# Minibinder variants against a Rhizobiaceae gamma-glutamylcyclotransferase family protein

The target was a gamma-glutamylcyclotransferase family protein from Rhizobiaceae.

Target sequence: MVEIVHVFAFGTLKKGFVLHQRGLAGAHYCGRAQTRKAYPMVIAGQWFAPMMFDEPGTGSIVSGELYELSGEMLSKLDRLESVGQPGHFRKRIELETASGNLADAFAYFKARRLAVPIYTGYLSTYDDDRFVPTERRS

Starting binder: MPDYDSMTPEERHKFIANIIDFLERLVAEDEEAIRIIQRGREPGGRLTAKQIRQAMAVARDAYDYAEDPEQKRKLEAILARLAEVLAAQ

All structures and effects on binding described here were computed, and none was tested by experiment.

## Trial 1: R46V

R46V was computed to be unfavorable, and the starting design remained the current lead. Binder R46 sat in a loop and only grazed target R113. So marginal a contact did not explain the result, although a β-branched valine may have suited the loop's shape less well.

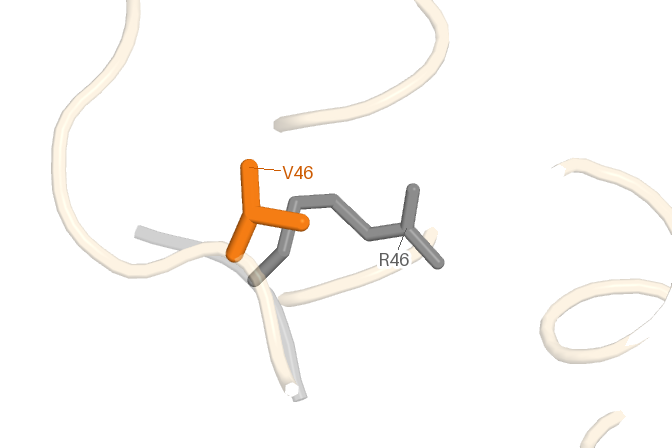
Close-up of R46V, with the old side chain gray and the new one orange; target residues, blue in close-ups, are too distant to appear here. Only one of the repeated predictions is pictured each time, with dashes for its possible hydrogen bonds; the text counts only contacts that most of the models share.

## Trial 2: Q54F

The Q54F variant was expected to be a much weaker binder than the starting design. In helix 2, binder Q54 had rested against target V116, whereas the phenylalanine variant had no reliably modeled binding mode. Despite the hydrophobic neighbor, a rigid aromatic ring may have been too bulky here.

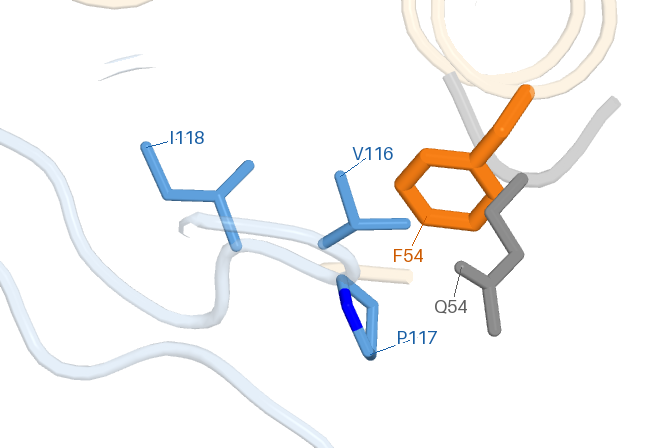
Q54F beside target V116, P117 and I118.

## Trial 3: R25L

R25L was predicted to be damaging and was not kept. Binder R25, in helix 1, lay against target R112, bringing two positive charges together. Leucine removed that pairing, yet the complex could not be modeled with confidence. This suggested that the site preferred a polar side chain to a purely hydrophobic one.

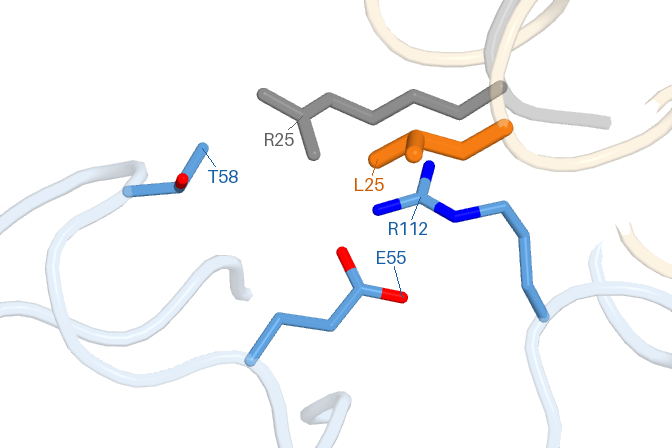
R25L with target E55, T58 and R112.

## Trial 4: G44E

G44E was computed to be strongly favorable, and this variant became the current lead. The binder loop position made only glancing contact with target R113 both before and after, while binder N18 gained a hydrogen bond to the backbone of target Y122. Attraction between glutamate and R113 may have helped, but the contacts did not fully explain so large a gain.

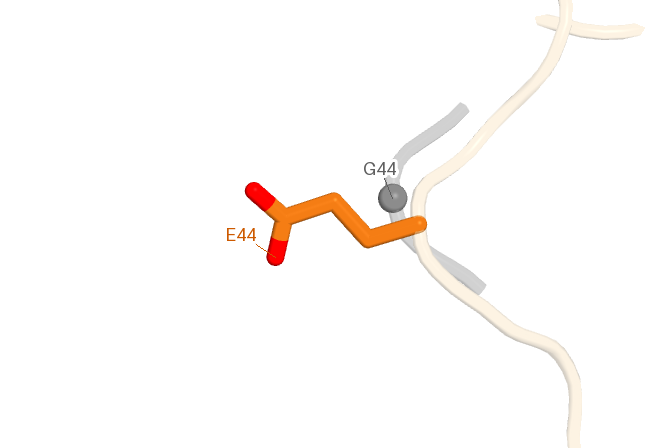
G44E, with no target residue near enough to be drawn.

## Trial 5: F22Y

With F22Y, the design was expected to be a weaker binder than the G44E lead. Binder F22, in helix 1, nestled among target F53, R112, A115 and I118, and its backbone hydrogen-bonded to target Y122. Tyrosine added hydrogen bonds to R112 and the A115 backbone but lost the packing with F53 and A115.

Elsewhere, binder R25 gained a salt bridge to target E55, while binder E29 lost its salt bridge to target R112 and binder Q51 its hydrogen bond to the target R113 backbone. Accommodating the hydroxyl apparently cost more than the new bonds returned.

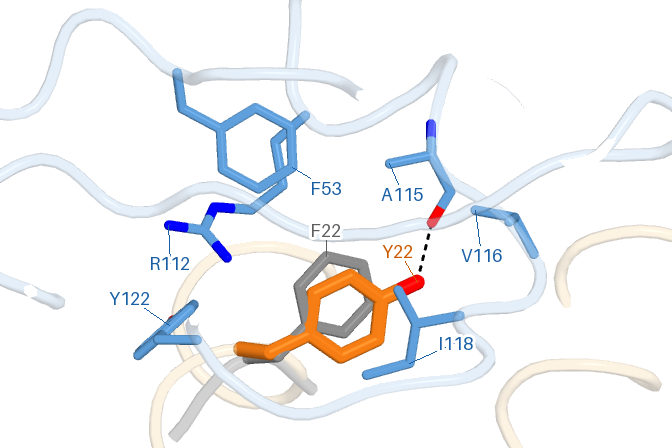
F22Y among target F53, R112, A115, V116, I118 and Y122.

## Trial 6: F22M

F22M was predicted to be severely damaging, and no dependable bound arrangement emerged. Methionine kept binder position 22 hydrophobic, but its flexible chain probably could not replace the broad, flat surface that phenylalanine presented to target F53, R112, A115 and I118.

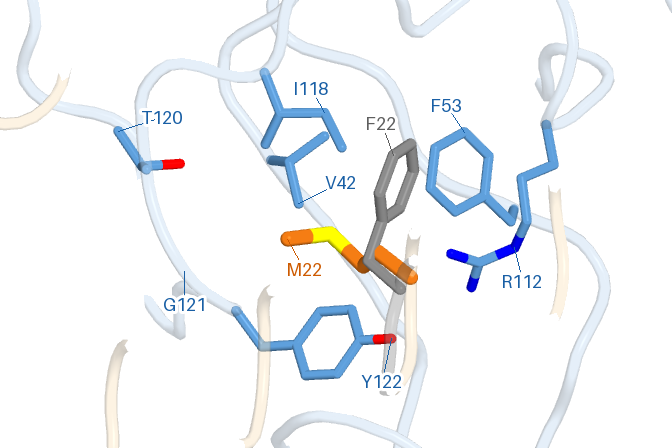
F22M with target V42, F53, R112, I118, T120, G121 and Y122.

## Trial 7: L26E

Relative to the current lead, L26E was computed to be highly unfavorable. Binder L26, one helical turn beyond F22, had packed against target R112 and V116; with glutamate, the binder's placement became uncertain. The nearby arginine presumably could not compensate for putting a charge against valine and losing leucine's nonpolar contact.

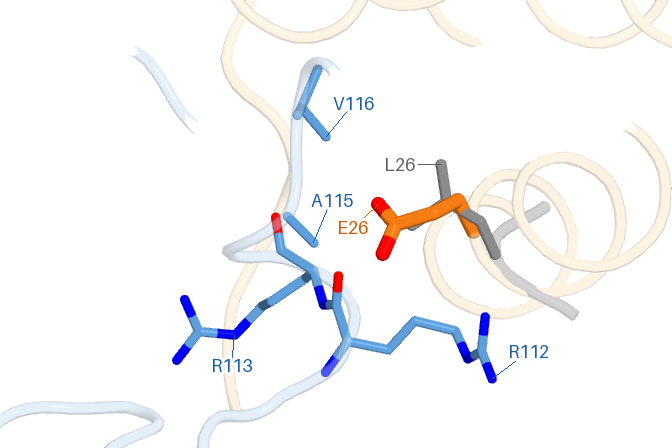
L26E near target R112, R113, A115 and V116.

## Trial 8: F22L

The F22L variant was expected to be a far weaker binder than the current lead and could not be positioned reliably on the target. Leucine is smaller than phenylalanine and branched, so it likely filled the space between target F53, R112, A115 and I118 poorly. As with methionine, hydrophobicity alone seemed insufficient.

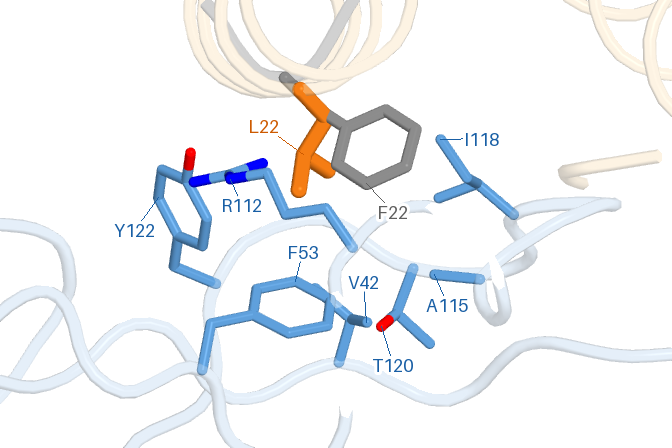
F22L among target V42, F53, R112, A115, I118, T120 and Y122.

## Trial 9: A55R

A55R was predicted to be very damaging. Binder A55, in helix 2, only brushed target V116, and the arginine variant gave no trustworthy model of the complex. A light contact need not mean spare room: a long, charged side chain may have crowded the target or been repelled by its arginines.

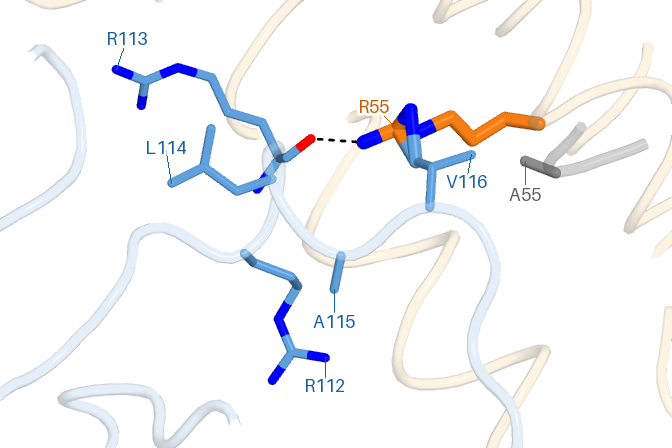
A55R alongside target R112, R113, L114, A115 and V116.

## Trial 10: G45Y

G45Y was computed to be strongly unfavorable. Binder G45 had scarcely reached target R113, and tyrosine left the binding mode unresolved. With so little contact to lose, the cause may have lain in the binder's own loop, since glycine allows backbone angles that other residues adopt poorly.

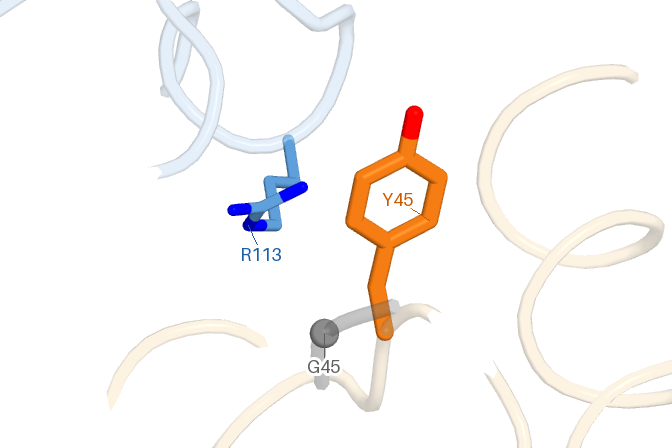
G45Y next to target R113.

## Trial 11: L47F

L47F yielded a design expected to be a much weaker binder than the current lead. Leucine in this binder loop had leaned on target R113, and no convincing complex was obtained with phenylalanine. Aromatic rings can stack against arginine, but the local geometry perhaps did not allow it.

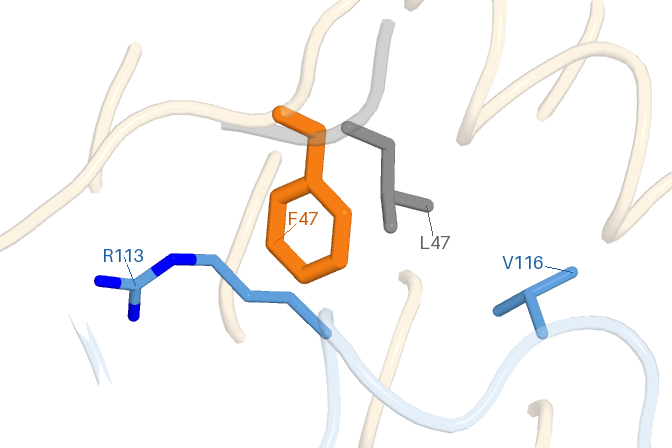
L47F with target R113 and V116.

## Trial 12: E29Y

E29Y was predicted to be highly damaging. Binder E29, in helix 1, had formed a salt bridge with target R112, while also lying near the negative charge of target E55. Tyrosine instead packed against target R113 and hydrogen-bonded to it.

Binder R25 gained a salt bridge to target E55 and binder Q54 gained contact with target V116, but binder N18 lost its packing with target G121 and its hydrogen bond to the target Y122 backbone. The losses at R112, G121 and Y122 appeared to outweigh the gains.

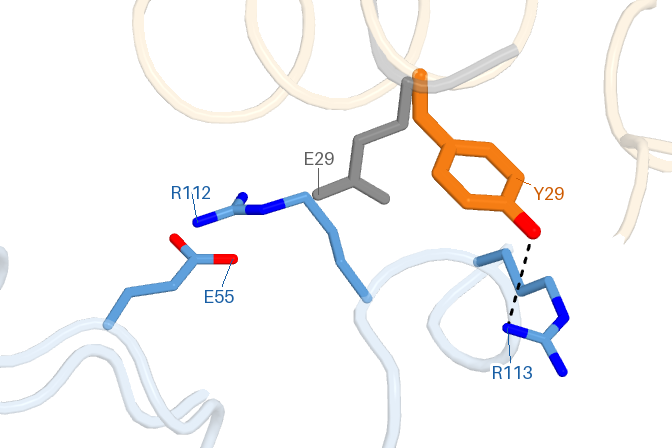
E29Y with target E55, R112 and R113.

## Trial 13: F22W

F22W was computed to be very unfavorable, leaving the current lead unchanged. Tryptophan preserved aromatic character at binder position 22, but the model did not settle on a bound orientation. Its double ring was probably too large for the site formed by target F53, R112, A115 and I118.

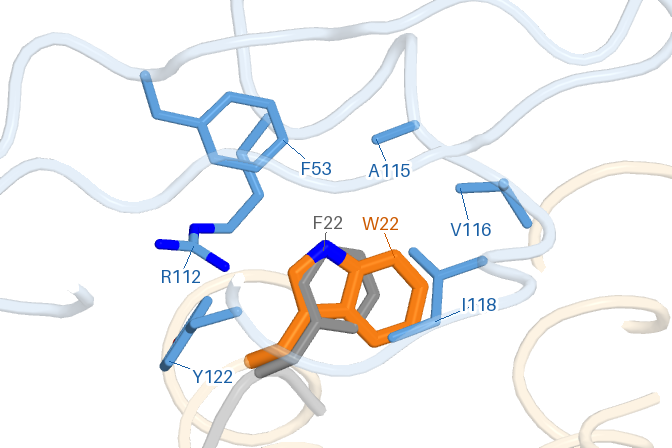
F22W among target F53, R112, A115, V116, I118 and Y122.

## Trial 14: R25K

R25K was predicted to be advantageous and joined G44E in the current lead. Binder K25 still lay against target R112, but without the close approach of like charges seen with arginine. It also formed a salt bridge with target E55 and a hydrogen bond to target T58. Lysine thus seemed to ease the repulsion while offering polar interactions that leucine could not.

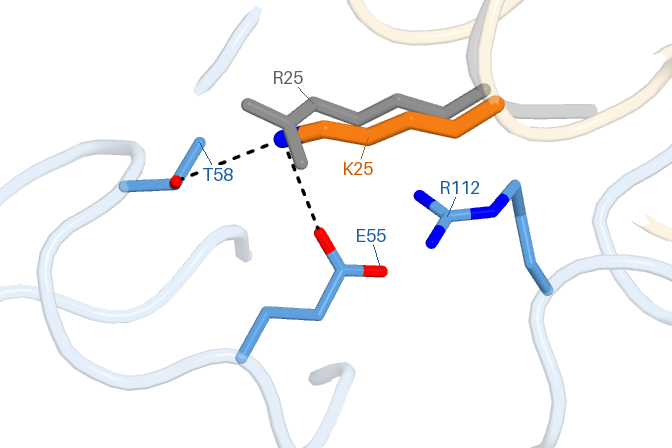
R25K beside target E55, T58 and R112.

## Trial 15: F22L

Repeated on the G44E + R25K lead, F22L was again computed to be strongly unfavorable, with no reliable placement of the binder. In that lead, binder F22 still contacted target F53, R112, A115 and I118. The new polar contacts of binder K25 apparently could not make up for losing the ring.

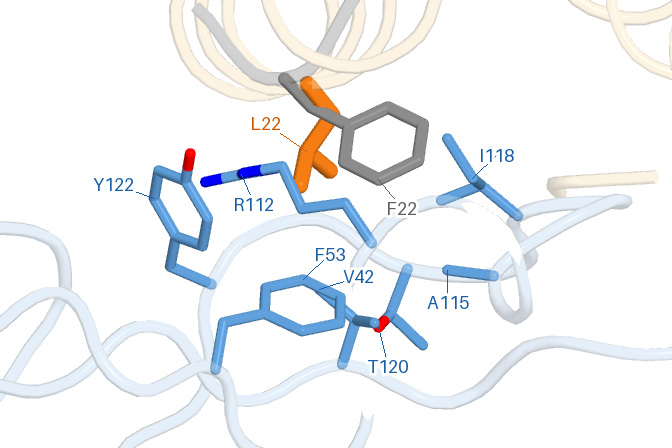
F22L with target V42, F53, R112, A115, I118, T120 and Y122.

## Trial 16: L47K

The L47K variant was expected to be a far weaker binder than the current lead, and its bound structure was uncertain. The substitution put a positive charge where binder L47 had touched target R113, making repulsion plausible. Together with L47F, it pointed to a preference for a medium-sized aliphatic side chain.

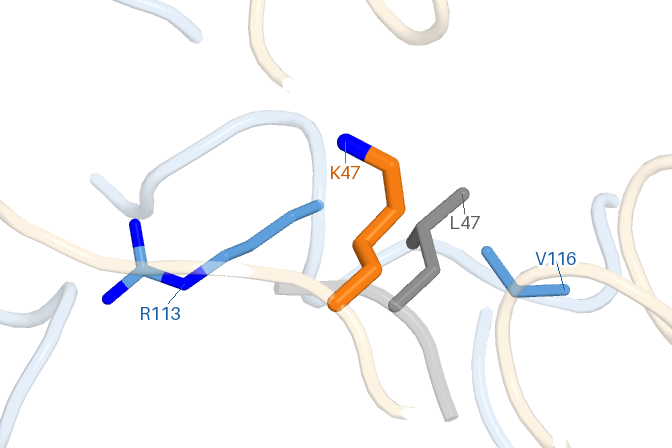
L47K near target R113 and V116.

## Trial 17: F22W

On the G44E + R25K background, F22W was predicted to be severely damaging once more. No credible model showed how tryptophan would replace the contacts of binder F22 with target F53, R112, A115 and I118. Excess bulk remained the likely cause, whether binder position 25 held arginine or lysine.

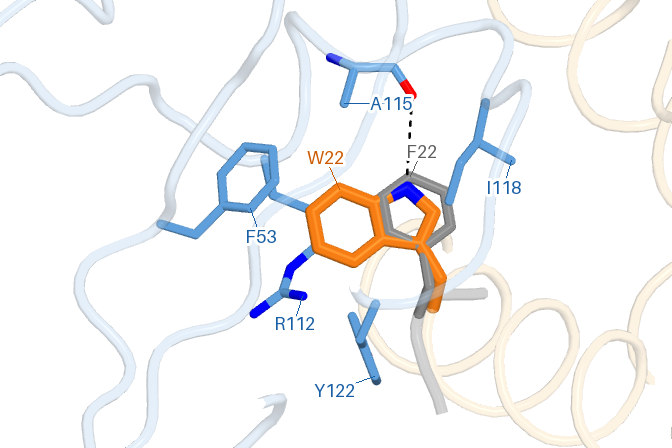
F22W with target F53, R112, A115, I118 and Y122.

## Trial 18: Q51F

Q51F was computed to be highly unfavorable. Binder Q51, in helix 2, had hydrogen-bonded to the backbone of target R113 and rested against target V116. A phenylalanine side chain cannot make that bond, and this loss, perhaps with added crowding, may explain why no well-defined complex emerged.

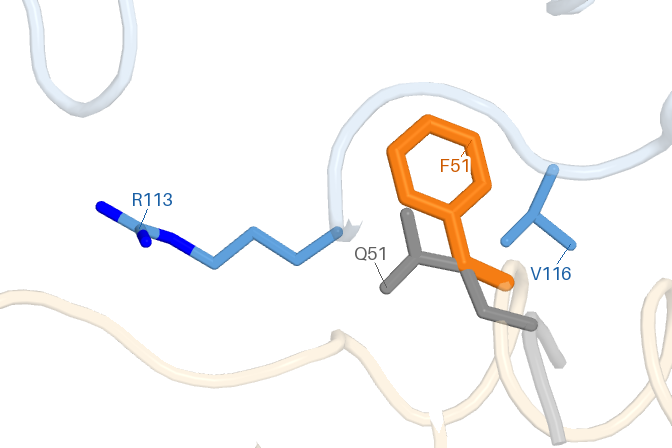
Q51F beside target R113 and V116.

## Trial 19: N18D

The N18D variant was expected to be a stronger binder than the current lead and replaced it. In helix 1, binder D18 kept the contacts of asparagine, packing against target G121 and Y122 and hydrogen-bonding to the Y122 backbone. The contacts therefore did not explain the gain, though the similarly sized carboxylate may have been a better hydrogen-bond acceptor.

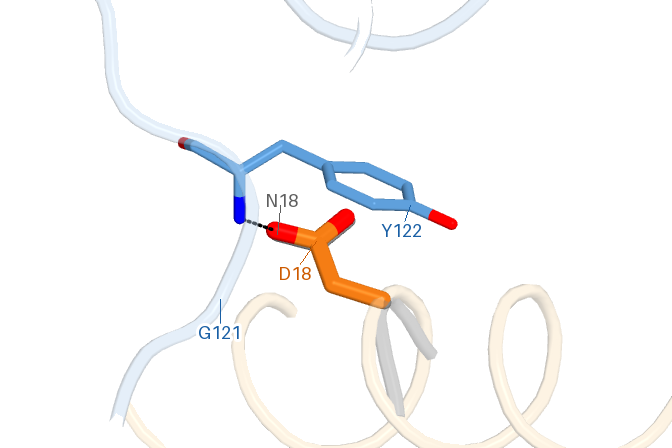
N18D with target G121 and Y122.

## G44E + R25K + N18D

The best design overall carried G44E + R25K + N18D and was expected to be a much stronger binder than the starting design.

Final binder: MPDYDSMTPEERHKFIADIIDFLEKLVAEDEEAIRIIQRGREPEGRLTAKQIRQAMAVARDAYDYAEDPEQKRKLEAILARLAEVLAAQ

Its interface was modeled with confidence. In this complex, binder E44 formed a salt bridge and a backbone hydrogen bond with target R113, contacts absent when G44E was first introduced.

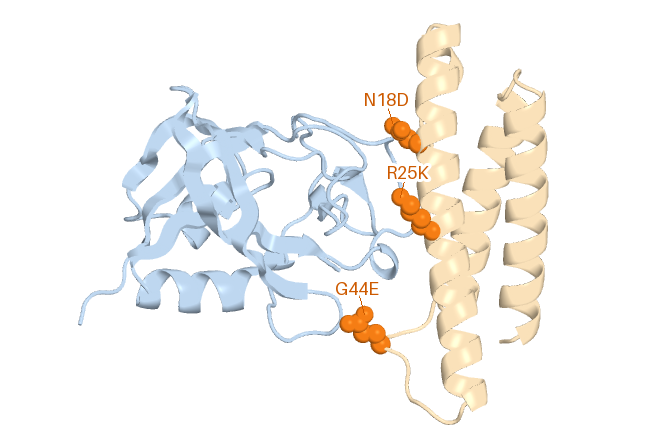
The whole final complex, with the target pale blue, the binder pale orange and side chains that differ from the start as orange spheres.

## What the predictions favored

The predictions favored a hydrophobic center built on binder F22, against target F53, R112, A115 and I118, supported by L26 against target V116 and L47 against target R113. Binder F15, I19, D21 and V58 also contacted the target loop from I118 to Y122 but were never varied.

Around this center, the preferred binder residues were aspartate at 18 for the target Y122 backbone, lysine at 25 for target E55 and T58, glutamates at 29 and 44 for target R112 and R113, and glutamine at 51 for the R113 backbone.

The models argued against every replacement tried for binder F22, and against aromatic rings at 29, 45, 47, 51 and 54. They also disfavored a negative charge at 26, a positive charge at 47 or 55, leucine at 25 and valine at 46. Binder G45 and A55 appeared best left small, even though they hardly met the target.